Editing a minibinder against a DUF4411 family protein

The target was a DUF4411 family protein from Burkholderiaceae: MYLLDTNIFIEAQNRYYANDICPGFWHWLDDANERGLVASISEVYEELVRGSDALSDWTKARQGSGWFLDVTDDETQSLFAEVIQHIESIERYTRPNKDKFIGGADPWLIAKARTMGWNIATHEEFSENSKMVKIPNVCRDFGVSTRSTFDVLRELRASFAWAKAA

We began with this 70-residue minibinder: SEKEELKELLRELEELYAENPDDPRLKRMIKKAKYYLKRAERNGDDVEEEIEAMKRMTEIFIRRFRKRNQ

Here is the predicted structure of the unmutated complex.
């Protein structure tokens, strides 16, 4: 099971699976969500709806569904505090980079994934000496596994086909 | 104290909410701040690190909320 970060959705729409080119990807995502295999969180919802595009429309249509999970449960809030303390303890991260991470969805996503025992889908890559806070780096310290969109599709045996109009 | 500072931030969030009723971002942030304040009341200094983290997140949220144009 996988929690998707903001950039998974953005890159799917803007680079790999644009809704006008590959609507099957988006239908498949909904099916996977209905089956309890993929989801995201309310904080990712808020990042996605800031746009004025098809992705924003897709996202708004799923407000109140099983797609964007709440993060205000006790275990998640406690783990969020641990993630923040961990980030604050790392001197290599600059103050602006810490602030950017804290103010976004990512620490909540990591805390929720840990609460649920789920993986995180992200295209960010581990980087031992990064001055930027990166999801895979934090996930390693919290026992959360990361996957790309491609890994998710392969592991869940997704298949998309072109259909010739009759 | 960190608890008292978070209380001040909660009042500020509630003022923003009065100006922006039913904003889901404000609603969620208020729920988080209230949660950590309740924990501080029950647990005292044992949760100071959690309160400091929530205070900091709330400060960043308010700054960003106001900057976005209000």
């Amino acid at each position: 099971m996988y929690l998707l970060d903001t950039n998974i959705f953005i890159e799917a729409q803007n680079r790999y699976y644009a809704n006008d080119i590959c609507p099957g990807f988006w239908h498949w995502l909904d099916d996977a969500n209905e089956r309890g295999l993929v989801a995201s969180i309310s904080e990712v919802y808020e990042e996605l709806v800031r746009g004025s595009d098809a992705l924003s429309d897709w996202t708004k249509a799923r407000q109140g569904s099983g797609w964007f999970l709440d993060v205000t449960d006790d275990e998640t809030q406690s783990l969020f505090a641990e993630v923040i303390q961990h980030i604050e303890s790392i001197e290599r991260y600059t103050r602006p980079n810490k602030d950017k991470f804290i103010g976004g969805a990512d620490p909540w996503l990591i805390a929720k994934a840990r609460t649920m025992g789920w993986n995180i889908a992200t295209h960010e890559e581990f980087s031992e000496n990064s001055k930027m806070v990166k999801i895979p780096n934090v996930c390693r310290d919290f026992g959360v596994s990361t996957r790309s969109t491609f890994d998710v599709l392969r592991e869940l045996r997704a298949s998309f086909a072109w259909a010739k109009a009759a | 104290s960190e608890k008292e500072e978070l209380k001040e931030l909660l009042r500020e969030l509630e003022e923003l909410y009065a100006e922006n009723p039913d904003d889901p971002r404000l609603k969620r942030m208020i729920k988080k701040a209230k949660y950590y304040l309740k924990r501080a009341e029950r647990n005292g200094d044992d949760v100071e690190e959690e309160i400091e983290a929530m205070k900091r997140m709330t400060e960043i949220f308010i700054r960003r909320f106001r900057k976005r144009n209000q």

Every structure and outcome here was predicted by computer, and none was measured in an experiment.

The target's largely helical site offered acidic E43 and E46, polar T72 and Q77, and nonpolar F80, A81, I84, I102 and W108. The binder's second helix presented R28 and K32 to the acids, while its third placed M57 against the nonpolar surface. Each round edited the baseline, meaning the best binder so far.

1. We start with R to N at position 28, Y to F at 35 and R to Q at 68. The modelled interface deteriorated sharply. No reliable pose emerged, but binder R28 had formed salt bridges with target E43 and E46, which neutral asparagine cannot do.

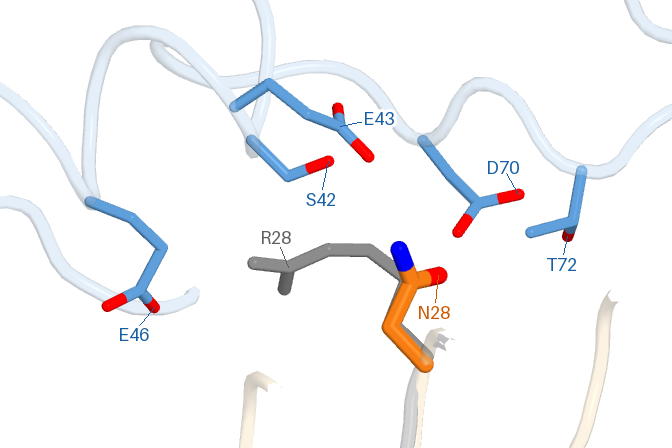
R to N at position 28, overlaid on the baseline pose, with the old side chain gray, the new one orange and target residues including E43 and E46 blue. Each close-up shows one of several predicted models, with close polar atoms joined by dashes; the text counts only contacts that most of the models share.

2. Next came Y to F at position 35, R to Y at 39 and E to I at 49. These were predicted to stabilize the complex and entered the baseline. Binder F35 kept target D74 and Q77 and added S78. Previously almost unengaged, positions 39 and 49 now rested against target A81 and E88, respectively. The broader packing probably helped.

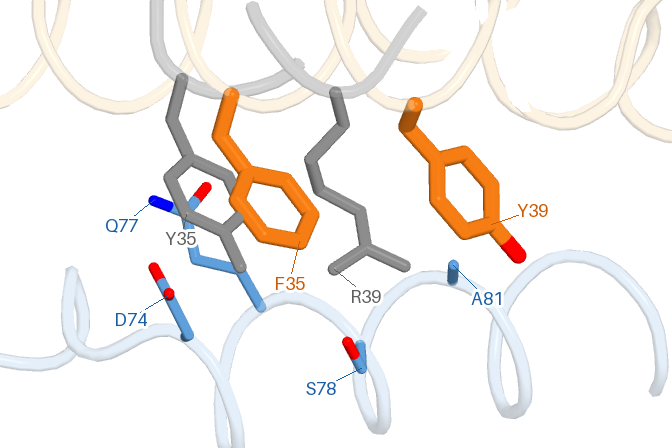
Y to F at position 35 and R to Y at 39, with target D74, Q77, S78 and A81.

3. This round combined R to M at position 28, K to I at 32, F to Y at 35 and R to Q at 64. The modelled interface deteriorated badly. The binder could not be placed with confidence, perhaps because its R28 and K32 had supplied the charges pairing with target E46 and E43.

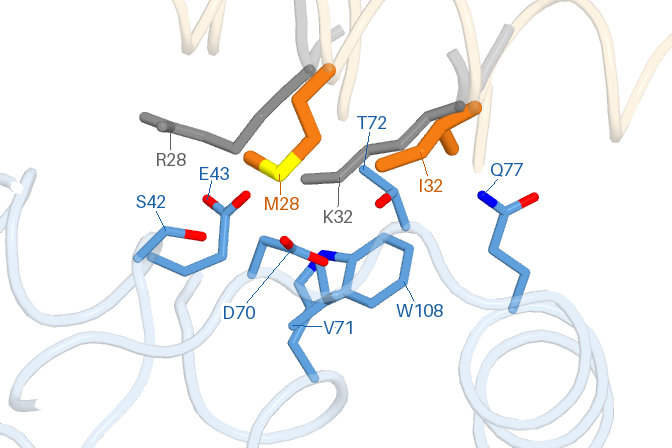
R to M at position 28 and K to I at 32, with target S42, E43 and W108.

4. R to N at position 28 and M to Q at 57 were predicted to destabilize the complex greatly. Binder N28 retained target T72 but lost S42 and the E46 salt bridge. Binder Q57 traded packing against target F80 and I102 for hydrogen bonds to W108 and the backbone of I102 and G104, apparently too little compensation.

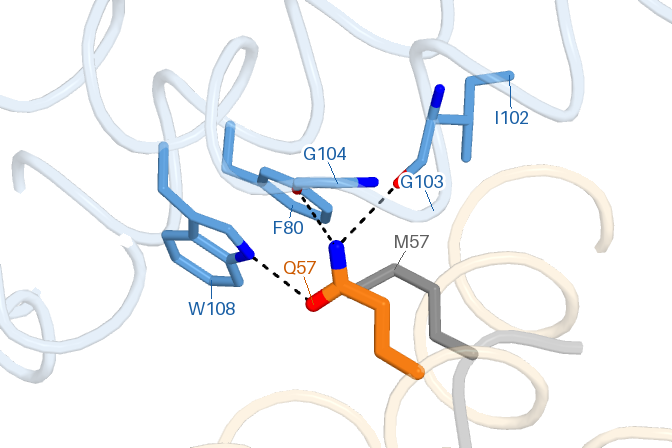
M to Q at position 57, with target F80, I102, G104 and W108.

5. With K to Q at position 31 and E to S at 50, the modelled interface deteriorated severely. The pose became uncertain. Binder K31 had hydrogen-bonded to target T72, and binder E50 had lain along target A81, I84 and Q85, a stretch probably beyond serine's reach.

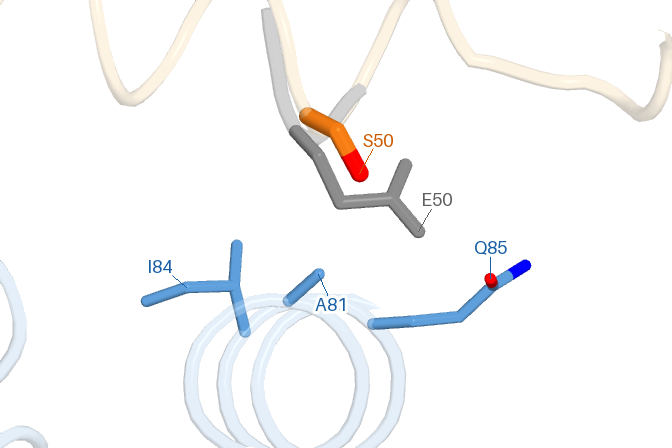
E to S at position 50, overlaid on the baseline pose, with target A81, I84 and Q85.

6. Then came R to G at position 28, Y to N at 39 and E to A at 50. They were predicted to destabilize the complex strongly. Glycine gave up the salt bridge to target E46, asparagine left target A81, and alanine no longer reached target I84 or Q85. The smaller side chains seemed to leave the site poorly covered.

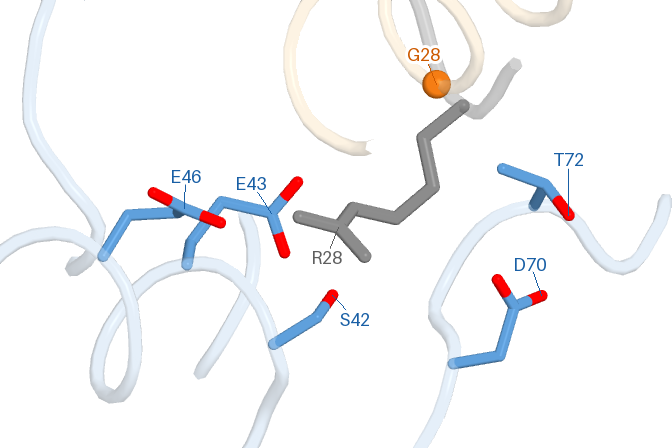
R to G at position 28, with target S42, E46 and T72.

7. The edits were K to S at position 32, F to L at 35, A to Y at 53 and R to N at 56. The modelled interface deteriorated steeply, with no dependable pose. Binder K32 had paired with target E43, and binder R56 with target E88 and D99. Lost charge, or crowding by tyrosine, could have contributed.

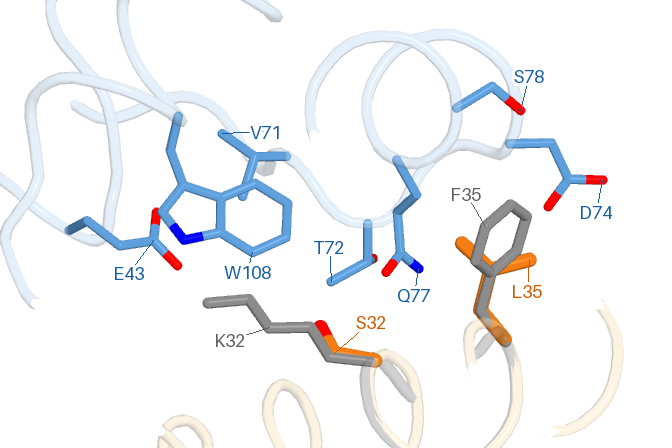
K to S at position 32 and F to L at 35, overlaid on the baseline pose, with target E43, D74 and Q77.

8. F to H at position 35, Y to F at 36 and I to H at 49 were predicted to destabilize the complex substantially. The binder shifted, and its histidines hydrogen-bonded to target T72 and Q85. Lacking a hydroxyl, binder F36 lost tyrosine's bonds to the target backbone at Q77 and A81, though that need not have caused the shift.

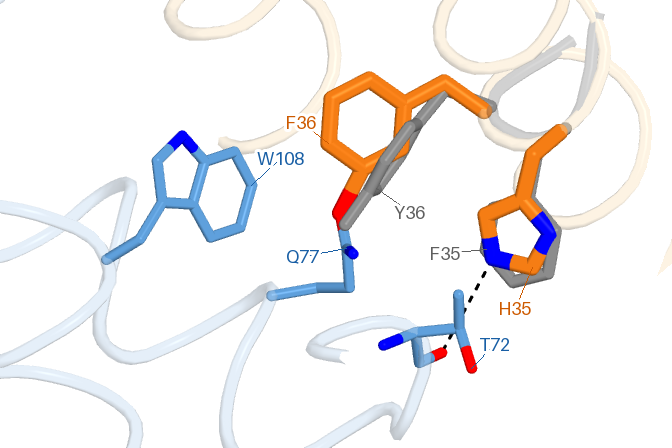
Y to F at position 36 and F to H at 35, with the old binder overlaid on the new pose beside target T72, Q77 and W108.

9. After K to N at position 32 and R to D at 64, the modelled interface deteriorated greatly. Aspartate might have suited nearby target R50, but no convincing pose appeared. Removing binder K32, which bridged to target E43 and lay against T72 and W108, was a plausible cause.

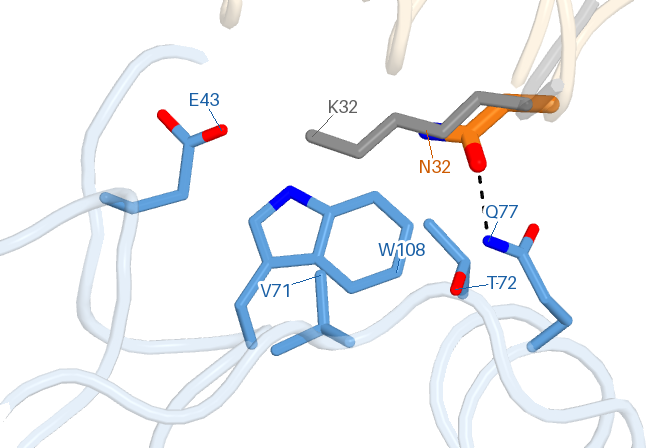
K to N at position 32, with target E43, T72 and W108.

10. This round brought R to Y at position 25, F to R at 35, A to G at 53 and R to K at 64. The set was predicted to destabilize the complex severely. The binder's placement was unresolved. Its R25 had touched target E46, and its F35 had covered target D74, Q77 and S78. Glycine may also have loosened the helix.

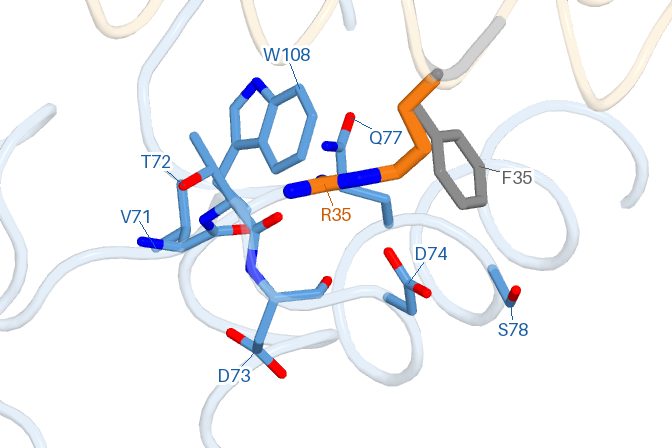
F to R at position 35, overlaid on the baseline pose, with target D74, Q77 and S78.

11. With M to N at position 57 and R to A at 64, the modelled interface improved greatly, giving a new baseline. Binder N57 exchanged methionine's nonpolar contacts for hydrogen bonds to target W108 and the I102 backbone. Binder A64 settled against target R50, where arginine had put like charges together, and binder R25 gained a salt bridge to target E46. Both polar pairing and reduced repulsion may have mattered.

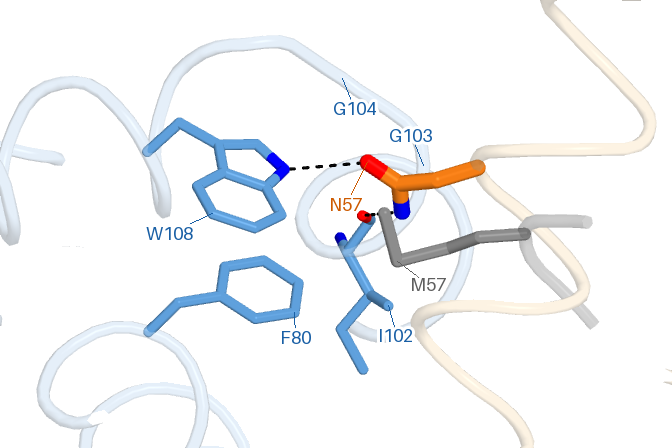
M to N at position 57, with target F80, I102 and W108.

12. Next were P to Q at position 24, Y to I at 36, N to A at 43 and I to V at 51. The modelled interface deteriorated sharply, leaving no trustworthy pose. Of these binder residues, only Y36 had been well engaged, with target Q77, F80 and A81. The other edits could have affected the binder's fold, so contacts alone did not settle the cause.

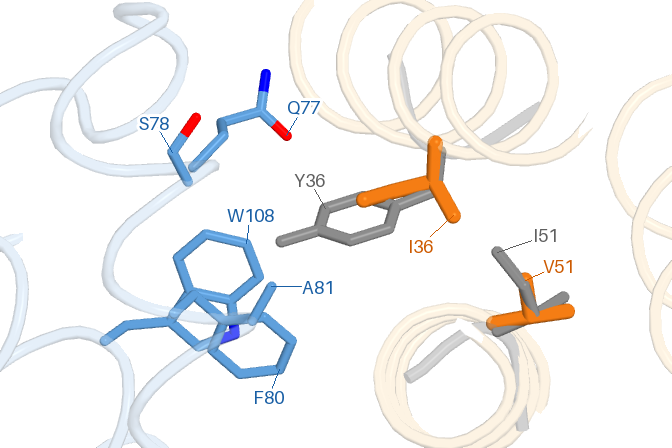
Y to I at position 36 and I to V at 51, overlaid on the baseline pose, with target Q77, F80 and A81.

13. R to N at position 28, K to Y at 32, I to H at 49 and I to E at 60 were predicted to destabilize the complex heavily. No clear pose was found. Likely costs included binder K32's salt bridge to target E43 and binder R28's packing against target S42, D70 and T72.

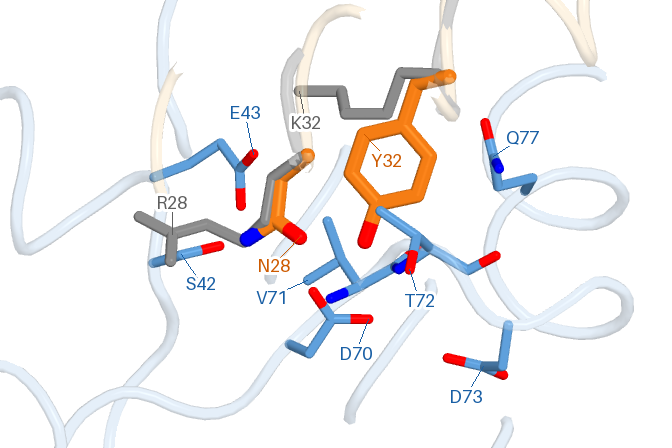
K to Y at position 32 and R to N at 28, overlaid on the baseline pose, with target S42, E43 and T72.

14. Y to I at position 36, D to A at 46 and E to V at 50 left the modelled interface about level, so the baseline stood. Binder I36 kept target F80 but lost tyrosine's backbone hydrogen bonds, while binder V50 added target Q85 to A81 and I84. New contacts, including a hydrogen bond from binder Y39 to target Q85, may have offset the losses.

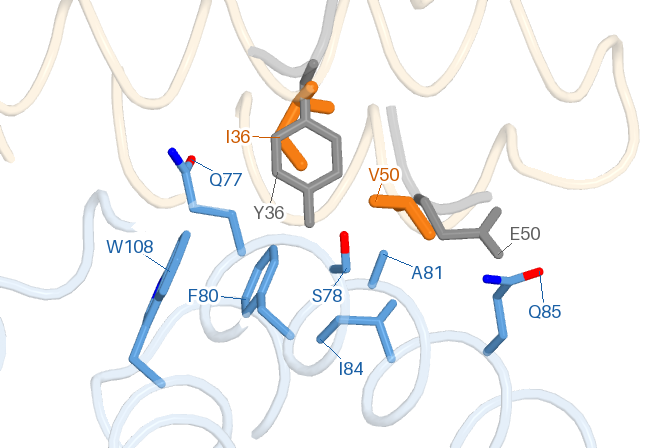
Y to I at position 36 and E to V at 50, with target F80, A81, I84 and Q85.

15. Then came P to H at position 24, R to Y at 25, F to Q at 35 and N to L at 57. The modelled interface deteriorated badly. In a shifted pose, binder H24 and Y25 hydrogen-bonded to target E46. However, glutamine lost the packing against target D74 and Q77, and leucine met target F80 without asparagine's hydrogen bonds. Those losses probably outweighed the gains.

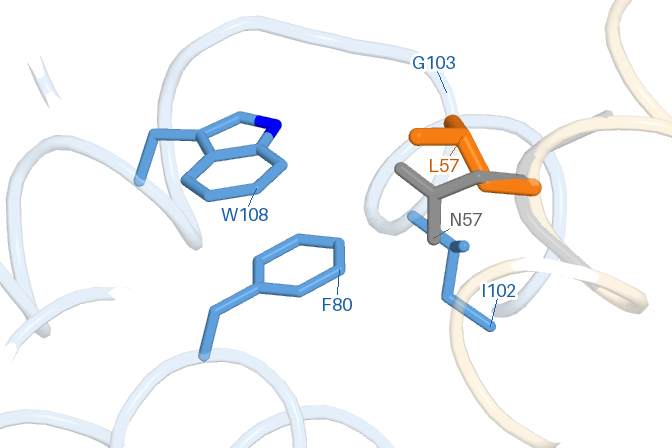
N to L at position 57, with the old binder overlaid on the new pose beside target F80, I102 and W108.

16. E to R at position 52, R to I at 56, I to L at 62 and R to Q at 68 were predicted to stabilize the complex and were kept. Binder R52 took over position 56's salt bridge to target D99, despite nearby target R95, while binder I56 leaned on target I102. This division of labour plausibly helped, since positions 62 and 68 made little or no contact.

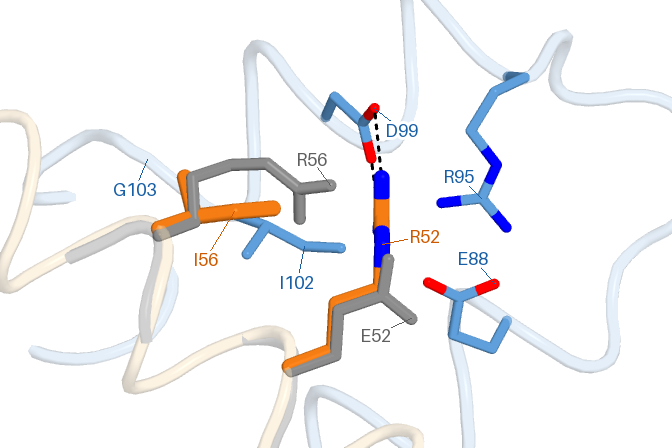
R to I at position 56 and E to R at 52, with target R95, D99 and I102.

Carrying the edits of rounds 2, 11 and 16, the best design had a greatly improved modelled interface over the start: SEKEELKELLRELEELYAENPDDPRLKRMIKKAKFYLKYAERNGDDVEIEIRAMKINTEIFLRAFRKQNQ

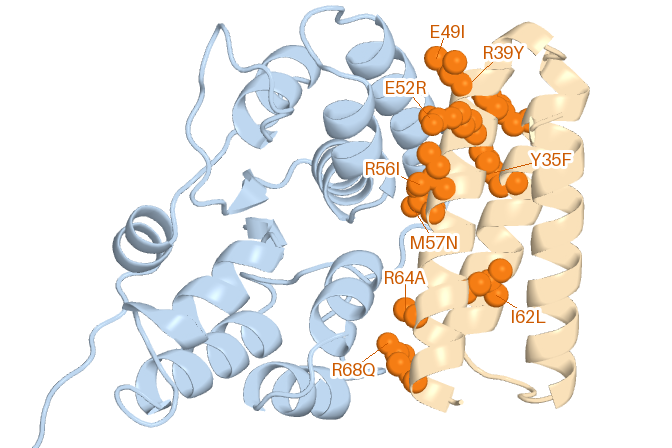
The final complex, with the target pale blue, the binder pale orange and side chains that differ from the start as orange spheres.

So what did this target want? No edit was tested alone, so these lessons are inferences. On the binder's second helix, the predictions favored long, positive side chains at 25, 28, 31 and 32, facing target E43, E46 and T72. They also favored aromatic rings at 35, 36 and 39 along the target helix from D74 to A81, although isoleucine at 36 was tolerated in one combination.

On the third helix, they favored nonpolar residues at 49, 53, 56 and 60, arginine at 52 for target D99, and asparagine at 57 for target W108 and the I102 backbone, together with a small, neutral residue at 64 beside target R50. Above all, they argued against replacing binder R28 or K32: every variant that did so was predicted to destabilize the complex greatly.